# Substitutions in a minibinder against an Ixodes Mif2/CENP-C cupin domain

The starting design is a helical, 83-residue minibinder set against the strands and loops of a Mif2/CENP-C cupin domain-containing protein from Ixodes. All structures and binding effects described here are computed predictions, not measurements.

Target sequence: MRNHVFTKQRRDVELLDGELRPVGKTAPVGLGLLVSTDHVTVGILRLLPSAVKGYSETRDHDTILLTTDNSVVVERRGSWEVLSRNSSSYICRGMPYSIRNISPAPAEVYIILVTPC

Starting binder sequence: MNQAERIEKKLGMELTDKEMSAVLEIKFHQQYFGPGRSKKYILKAVAEKAKGFYEKAKSRGNKKRAKKFFNLYKLLKKQLKKQ

A model of the two together, with the target as the first chain:
């Protein structure tokens, strides 16, 4: 039986853009992986000011968004929600959503994908 | 069948933990950025990562690691031709 659990500390995560290139200081959207198991995936999304991660949809997973030091706007199906710092939002599988950083500083959001039982 | 077993079955080879971690990073990245992933797209991304590891190991003089990644790269390219 092959078993592998991916884990990294946030400080060891390299954020990559949509073409798998390091984001540095200037790429507006960066993504990195912190944890990967069969049932739970944890990533970190970094959005520079005004950046938008366009619609995401996970058909097989529910999603928890956890903000860190800065707020973001989460938009889904014609509605939007300001997700204040250090807050959470739950997104059911099959619901497309986007995330926008409306603050003047970079925002980091933890993305937690959970397989329902 | 867990995700590591599925990945190794699709690739037709066993992977080290480091290689598996690189594949999982690519898989997550493509899943979150790219809607509607195909097997061919994932294999292409993994092949390019293996080539990158080969070039890095070669430039550092690590011949054993370079050969391992080159062989993985060749296997993935052959699997892509079957797609």
């Amino acid at each position: 039986m092959r078993n592998h659990v991916f884990t990294k500390q946030r400080r060891d995560v390299e954020l990559l853009d949509g073409e798998l290139r390091p984001v540095g200081k200037t790429a507006p959207v960066g993504l990195g992986l912190l944890v990967s198991t069969d049932h739970v995936t944890v990533g970190i999304l970094r959005l520079l000011p005004s950046a938008v991660k366009g619609y995401s949809e996970t058909r097989d997973h529910d999603t928890i968004l956890l903000t860190t030091d800065n707020s973001v706007v989460v938009e889904r199906r014609g509605s939007w929600e300001v997700l204040s710092r250090n807050s959470s939002s739950y997104i059911c599988r099959g619901m497309p959503y986007s995330i926008r950083n409306i603050s003047p500083a970079p925002a980091e959001v933890y993305i937690i994908l959970v397989t329902p039982c | 069948m867990n995700q590591a077993e599925r990945i190794e079955k699709k690739l037709g080879m066993e992977l080290t933990d480091k290689e598996m971690s690189a594949v999982l990073e690519i898989k997550f990245h493509q899943q979150y950025f790219g809607p509607g992933r195909s097997k061919k797209y994932i294999l292409k991304a993994v092949a390019e990562k293996a080539k990158g590891f080969y070039e890095k190991a070669k430039s550092r003089g690590n011949k054993k690691r370079a050969k391992k990644f080159f062989n993985l790269y060749k296997l993935l390219k052959k699997q892509l031709k079957k797609q």

Helix 2 of the binder supplies most of the interface. Its Phe28 lies on target Leu31, Gly32, Leu33, Thr41, Gly43 and Leu113, while its His29, Tyr32 and Phe33 gather around target Leu31. The binder's N-terminal region and the start of helix 2 engage target Arg2, His4 and Phe6. Each mutant is made from the running best and compared with it.

## 1. E25W+Y32R

In the E25W+Y32R mutant, predicted recognition of the target is far poorer than in the starting design. Binder Glu25 originally rests on target Phe6 and Leu33 and forms a salt bridge with Lys8, while binder Tyr32 lies against target Leu31, Leu45 and Ile111. Tryptophan removes the acid, and arginine brings charge to a largely nonpolar patch. Either could explain why no reliable pose emerges.

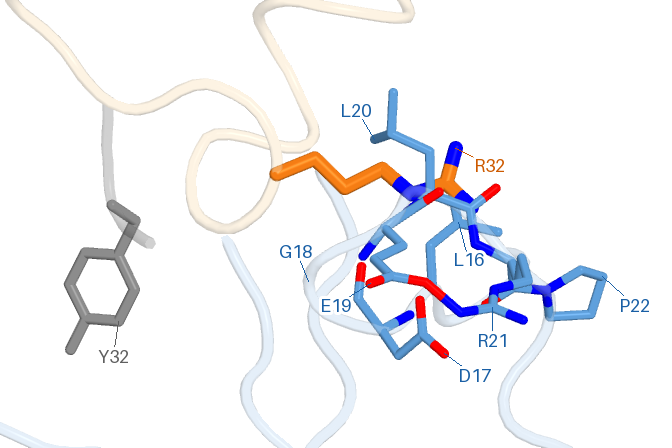
Y32R overlaid on the earlier pose near target Leu16 to Pro22, with the old side chain gray, the new one orange and target residues blue. Here and below, any dashes link polar atoms that lie close in one sampled model; the text counts only contacts that most of the models share.

## 2. F28L+H29F

Applied to this binder, F28L+H29F is predicted to be highly detrimental to binding. Leucine offers less surface than binder Phe28 to the target patch around Gly32, and phenylalanine cannot reproduce the hydrogen bond from binder His29 to the target Asp17 backbone. The mutant cannot be placed with confidence, and the two effects are not separated here.

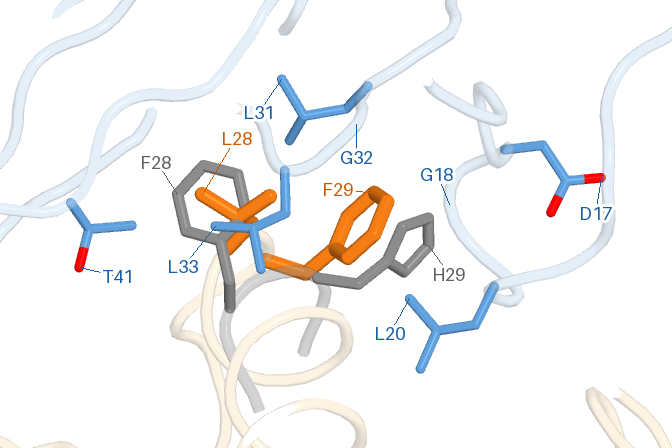
F28L+H29F with target Asp17, Leu20, Leu31, Leu33 and Thr41.

## 3. F28Y

For F28Y, computed binding is much lower, and the pose becomes uncertain. Tyrosine adds only a hydroxyl to binder Phe28. The ring sits over target Gly32 and Gly43, flanked by leucines, so the site probably lacks either the room or a hydrogen-bonding partner for that group.

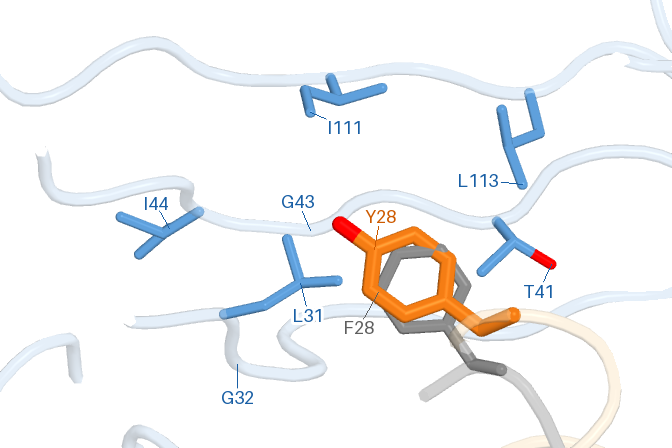
F28Y with target Leu31, Gly32, Thr41, Gly43 and Leu113.

## 4. Q3N

The modelled interface after Q3N is plausibly more stable, and this mutant becomes the running best. Binder Gln3 hydrogen-bonds to target Ser36 and the Thr37 backbone. The shorter asparagine gives these up, keeping the bond from its own backbone to target Asp38.

The pose shifts, so that binder Asn2 meets target Asp38, binder Met20 meets target Arg2, and binder Lys49 bonds to the target Gly18 backbone. Some packing on target Leu33 and Leu113 is lost. The benefit may come from this overall reseating.

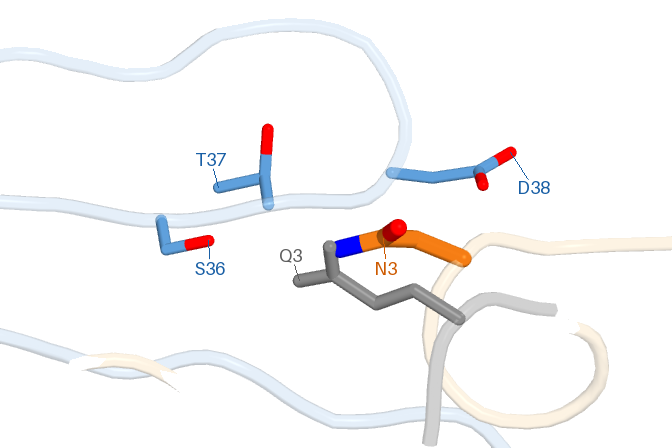
Q3N with target Ser36, Thr37 and Asp38.

## 5. M20W+K56Y

The binder bearing M20W+K56Y is expected to stick to the target far worse than the running best. Trp20 touches target Arg2 and His4 as methionine does, but Tyr56 loses the lysine's hydrogen bond to the target Leu20 backbone and finds no lasting partner. The pose moves, and the binder Thr16 backbone releases target Arg2. Either bulky ring could be responsible.

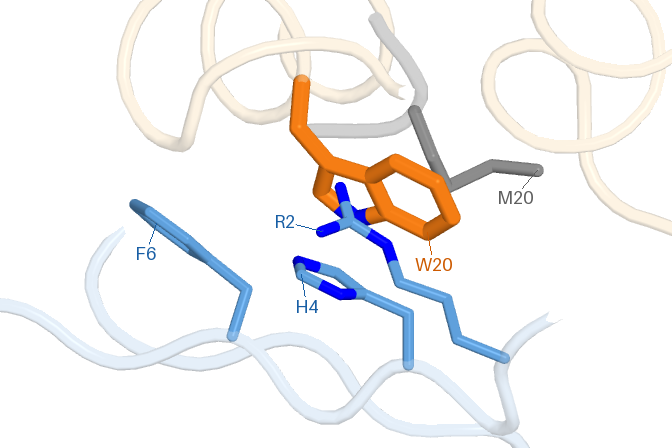
M20W with target Arg2, His4 and Phe6.

## 6. N2Y+E5K+D17P

Once N2Y+E5K+D17P is introduced, the design becomes a much weaker binder in prediction. All three original residues engage target Arg2: Asn2 and Glu5 bond to its backbone, and Asp17 pairs with its charge. In the shifted pose, Tyr2 only grazes the target around Ser36, Lys5 lies on target His4, and Pro17 holds no contact. Dismantling this polar network is a likely cause, though the individual contributions are unknown.

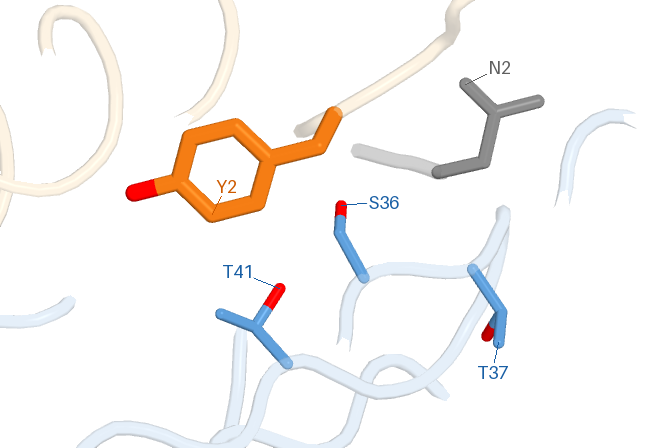
N2Y, with the old binder overlaid on the new pose, near target Ser36, Thr37 and Thr41.

## 7. E25R+R65K

In the E25R+R65K mutant, modelled recognition is far poorer than in the running best, with no dependable pose. Arginine replaces the salt bridge between binder Glu25 and target Lys8 with a potential repulsion, while binder position 65, also near that lysine, stays positive. The charge reversal is the likelier culprit, but it is not tested alone.

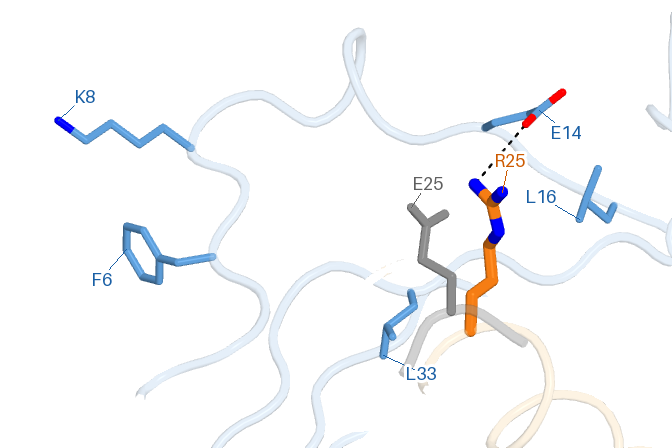
E25R with target Phe6, Lys8, Glu14 and Leu33.

## 8. H29F

Applied alone, H29F is predicted to be strongly detrimental, leaving the binder without a well-defined placement. In the running best, His29 contacts target Leu16 and Leu31 and hydrogen-bonds to the Leu31 backbone. Phenylalanine keeps a ring but is larger and cannot make that bond, which suggests that the position needs a polar group despite its nonpolar neighbours.

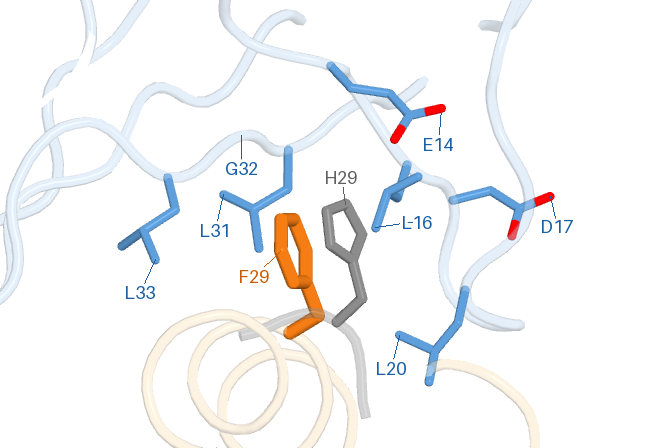
H29F with target Leu16, Asp17, Leu20 and Leu31.

## 9. N2R

For N2R, predicted binding is lower. The new arginine forms a salt bridge with target Asp38 and a hydrogen bond with target Asn3, but gives up the asparagine's bond to the target Arg2 backbone. The pose also shifts, detaching binder Lys49 from target Gly18 and Leu20. The new charge pair apparently does not repay these losses.

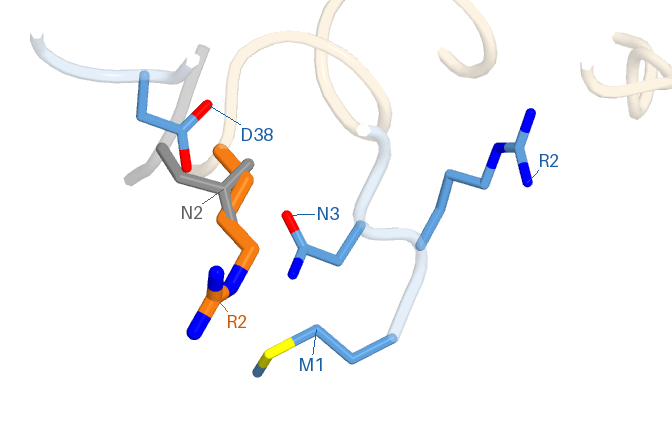
N2R with target Met1, Arg2, Asn3 and Asp38.

## 10. N2T+S21D

The computed interface after N2T+S21D is plausibly more stable, and both substitutions enter the running best. Binder Thr2 retains the bond to the target Arg2 backbone and the contact with Asp38, and adds packing on target Met1 and Arg2. Binder Asp21, like serine, bonds to target His4 and rests on Phe6. Closer packing or a stronger bond to the histidine could account for the gain.

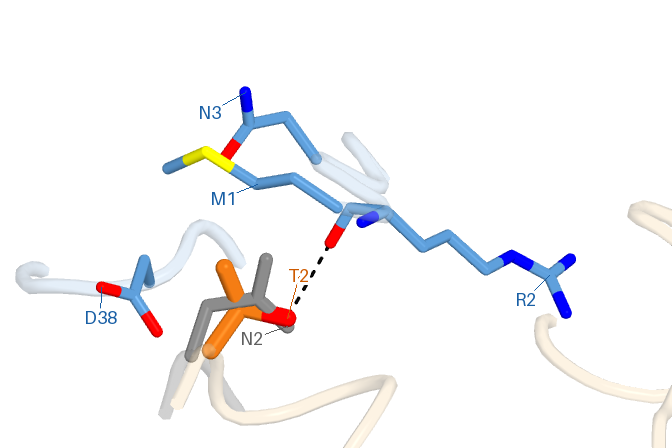
N2T with target Met1, Arg2, Asn3 and Asp38.

## 11. L15F

The binder bearing L15F is predicted to stick about as well as the running best, which is retained. Binder Leu15 reaches target Arg2 through its backbone, and Phe15 makes no persistent contact. Neither side chain packs on the target, which may explain the tolerance.

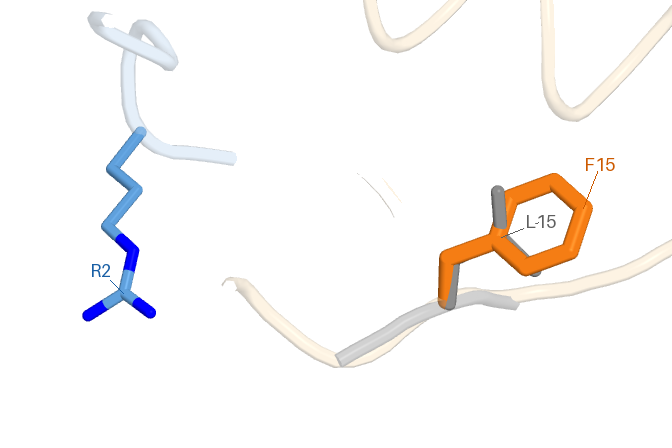
L15F with target Arg2.

## 12. F28A+K56Y

Once F28A+K56Y is introduced, the design is expected to be a far weaker binder, and no trustworthy pose is found. Alanine removes the ring that covers the target surface around Gly32 and Gly43, and tyrosine replaces a lysine that now leans on target Pro22. Losing the ring could suffice, but K56Y also appears in the unfavorable mutant 5.

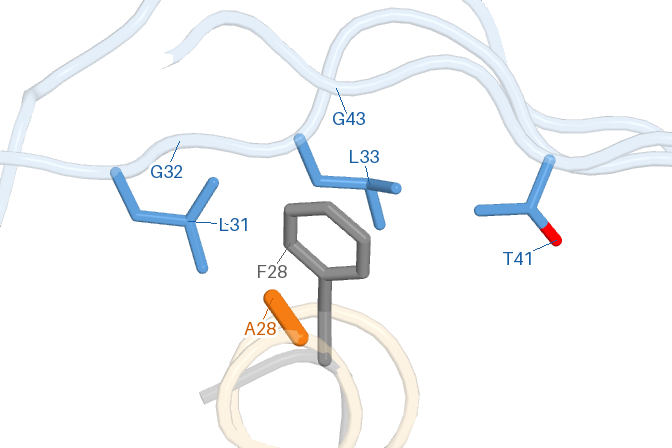
F28A with target Leu31, Gly32, Leu33, Thr41 and Gly43.

## 13. D21N

In the D21N mutant, predicted recognition is far poorer than in the running best. Binder Asn21 still bonds to target His4 and touches Phe6, but the pose shifts: binder Lys49 leaves target Gly18 and Leu20, and binder Gln31 reaches target His61. Lost charge may matter, yet neutral serine serves here in earlier designs. The local contacts do not explain so large a drop.

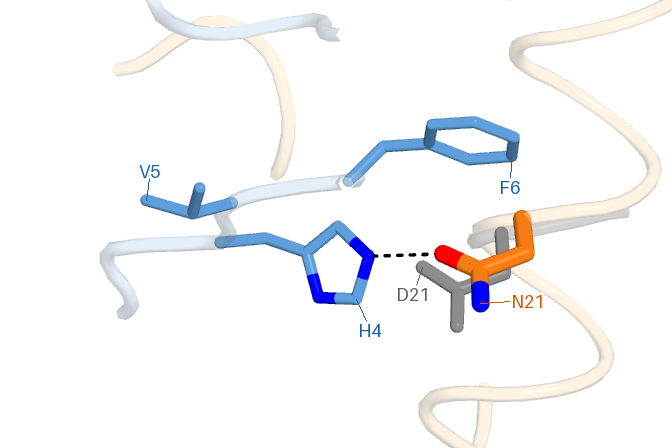
D21N with target His4, Val5 and Phe6.

## 14. Q30Y

Applied to this binder, Q30Y is predicted to be detrimental. Binder Gln30 merely brushes target Gly18, and tyrosine gains no stable contact. The effect seems indirect, since the altered pose loses the binder Lys49 contacts and a salt bridge between binder Arg60 and target Glu14.

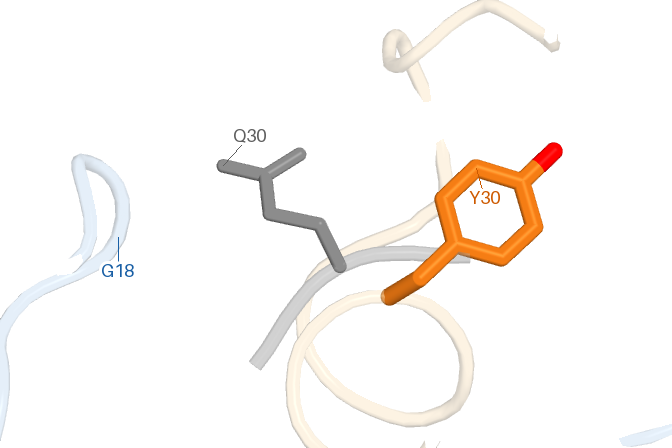
Q30Y with target Gly18.

## 15. D17Y+L24Q+R65E

For D17Y+L24Q+R65E, computed binding is much lower, and the complex cannot be reliably modelled. The substitutions remove salt bridges from binder Asp17 to target Arg2 and from binder Arg65 to target Glu14, and put a polar group near target Phe6 and Leu33. Glu65 might suit target Lys8 but could repel target Glu14. No single cause can be assigned.

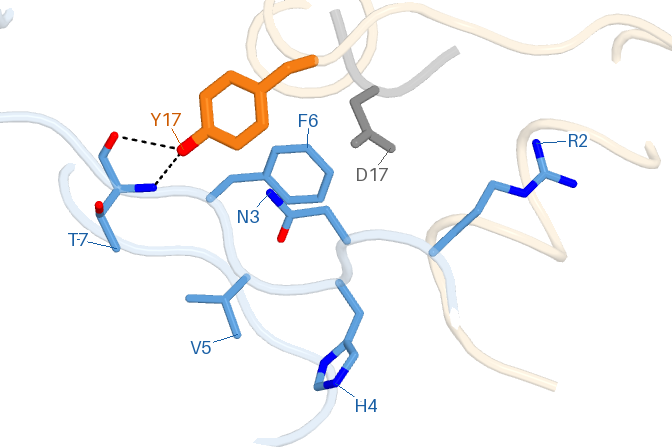
D17Y with target Arg2 to Thr7.

## 16. L24N

The predicted interface after L24N is plausibly far less stable. Binder Leu24 only lightly touches target His4, Phe6, Leu33 and Ser36. Asparagine keeps these faint contacts except that with Phe6, and binder Met20 comes off target Arg2. Such small changes hardly explain the result. Leucine may shield this partly nonpolar surface or support helix 2, which asparagine is less suited to form.

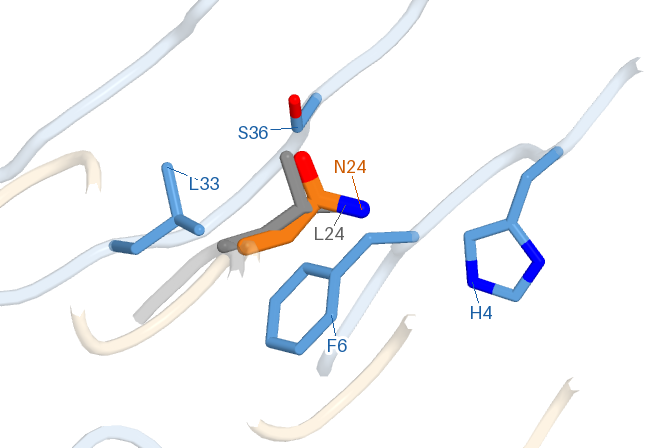
L24N with target His4, Phe6, Leu33 and Ser36.

## 17. A4E+H29V

The binder bearing A4E+H29V is expected to stick far worse than the running best and has no credible pose. Glutamate adds bulk and charge where binder Ala4 lies against target Arg2, and valine removes the bond from binder His29 to the target Leu31 backbone. The result agrees with H29F, although A4E may contribute.

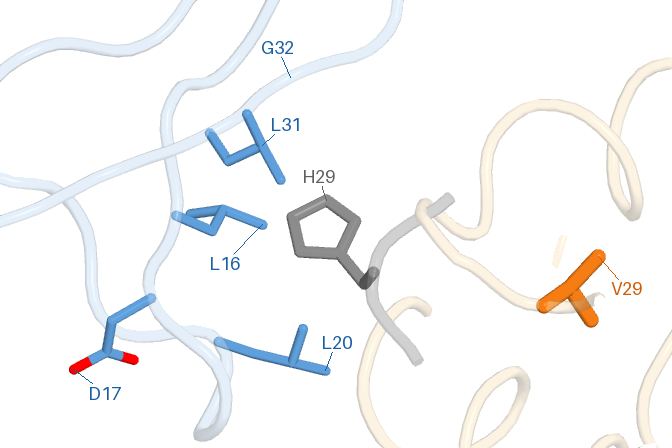
H29V overlaid on the earlier pose, with target Leu16, Leu20, Leu31 and Gly32.

## 18. F28N

Once F28N is introduced, the design becomes a much weaker binder in the model, with its placement unresolved. A small polar amide replaces the ring spread across target Leu31, Gly32, Leu33, Thr41 and Gly43. Together with the other substitutions at binder position 28, this suggests a need for both the shape and the nonpolar character of phenylalanine.

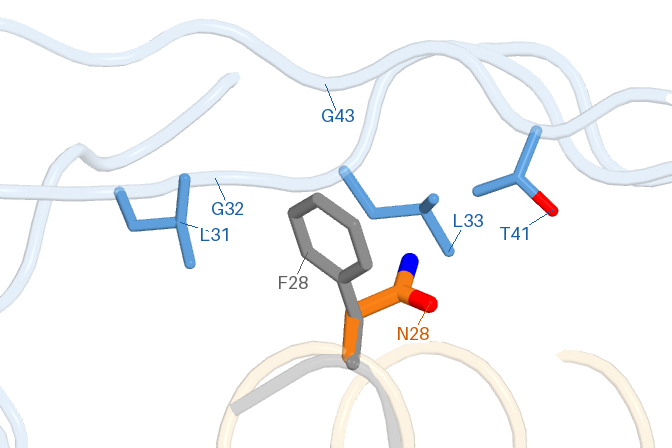
F28N overlaid on the earlier pose, with target Leu31, Gly32, Leu33, Thr41 and Gly43.

## 19. Y32L+R37S+K56Q

In the Y32L+R37S+K56Q mutant, predicted recognition is improved over the running best, and all three substitutions are kept. Binder Tyr32 no longer holds a steady contact in the running best, whereas Leu32 packs on target Leu31 and Lys53 and bonds to Lys53 through its backbone. Binder Gln56 trades the lysine's contact with target Pro22 for packing on Leu16 and Asp17, with hydrogen bonds to the Asp17 side chain and backbone. Binder position 37 stays off the target.

Elsewhere, binder Phe28 regains target Leu113 and binder His29 switches its bond to the target Asp17 backbone, while the salt bridge from binder Glu25 to target Lys8 is lost. Leu32 and Gln56 are plausible contributors, but neither is isolated.

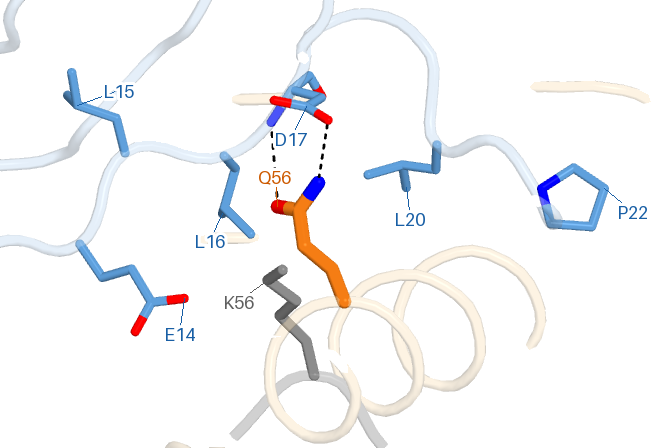
K56Q with target Glu14, Leu16, Asp17, Leu20 and Pro22.

## Final design and what the target favors

The best design overall is mutant 19, which carries N2T+Q3N+S21D+Y32L+R37S+K56Q. It has a confidently modelled interface and is predicted to bind far better than the starting design.

Final binder sequence: MTNAERIEKKLGMELTDKEMDAVLEIKFHQQLFGPGSSKKYILKAVAEKAKGFYEQAKSRGNKKRAKKFFNLYKLLKKQLKKQ

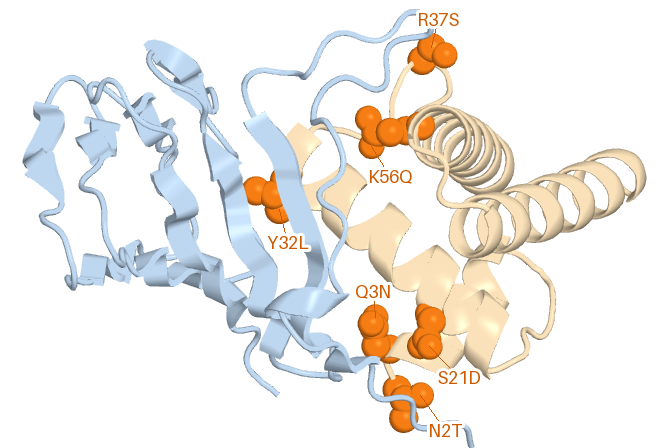
The final complex, with the target pale blue, the binder pale orange and side chains that differ from the start as orange spheres.

The predictions favor a helix laid across target Leu31 to Leu33, with phenylalanine at binder position 28 and hydrogen-bonding histidine at 29. Leucine suits binder position 24, and Leu32 and Phe33 extend the nonpolar cover over target Leu31. Binder Glu25 is best kept beside target Phe6 and Leu33, although its replacements are tested only in combination and its salt bridge is absent from the final model.

Polar contacts flank this core. The favored designs hold target Arg2 with backbone hydrogen bonds and acidic side chains such as binder Asp17, use compact Thr2 and Asn3 nearby, and offer Asp21 to target His4. On the other flank, binder Gln56 and Arg60 engage target Glu14 to Asp17.

The predictions disfavor any tested replacement of binder Phe28 or His29, asparagine at 21 or 24, arginine at 2 and tyrosine at 30. Mutants that place tyrosine at binder position 56 or remove the acid at 17 also fare poorly, always alongside other substitutions. A new salt bridge or a larger ring does not by itself predict tighter binding, because the pose of the whole binder can change with it.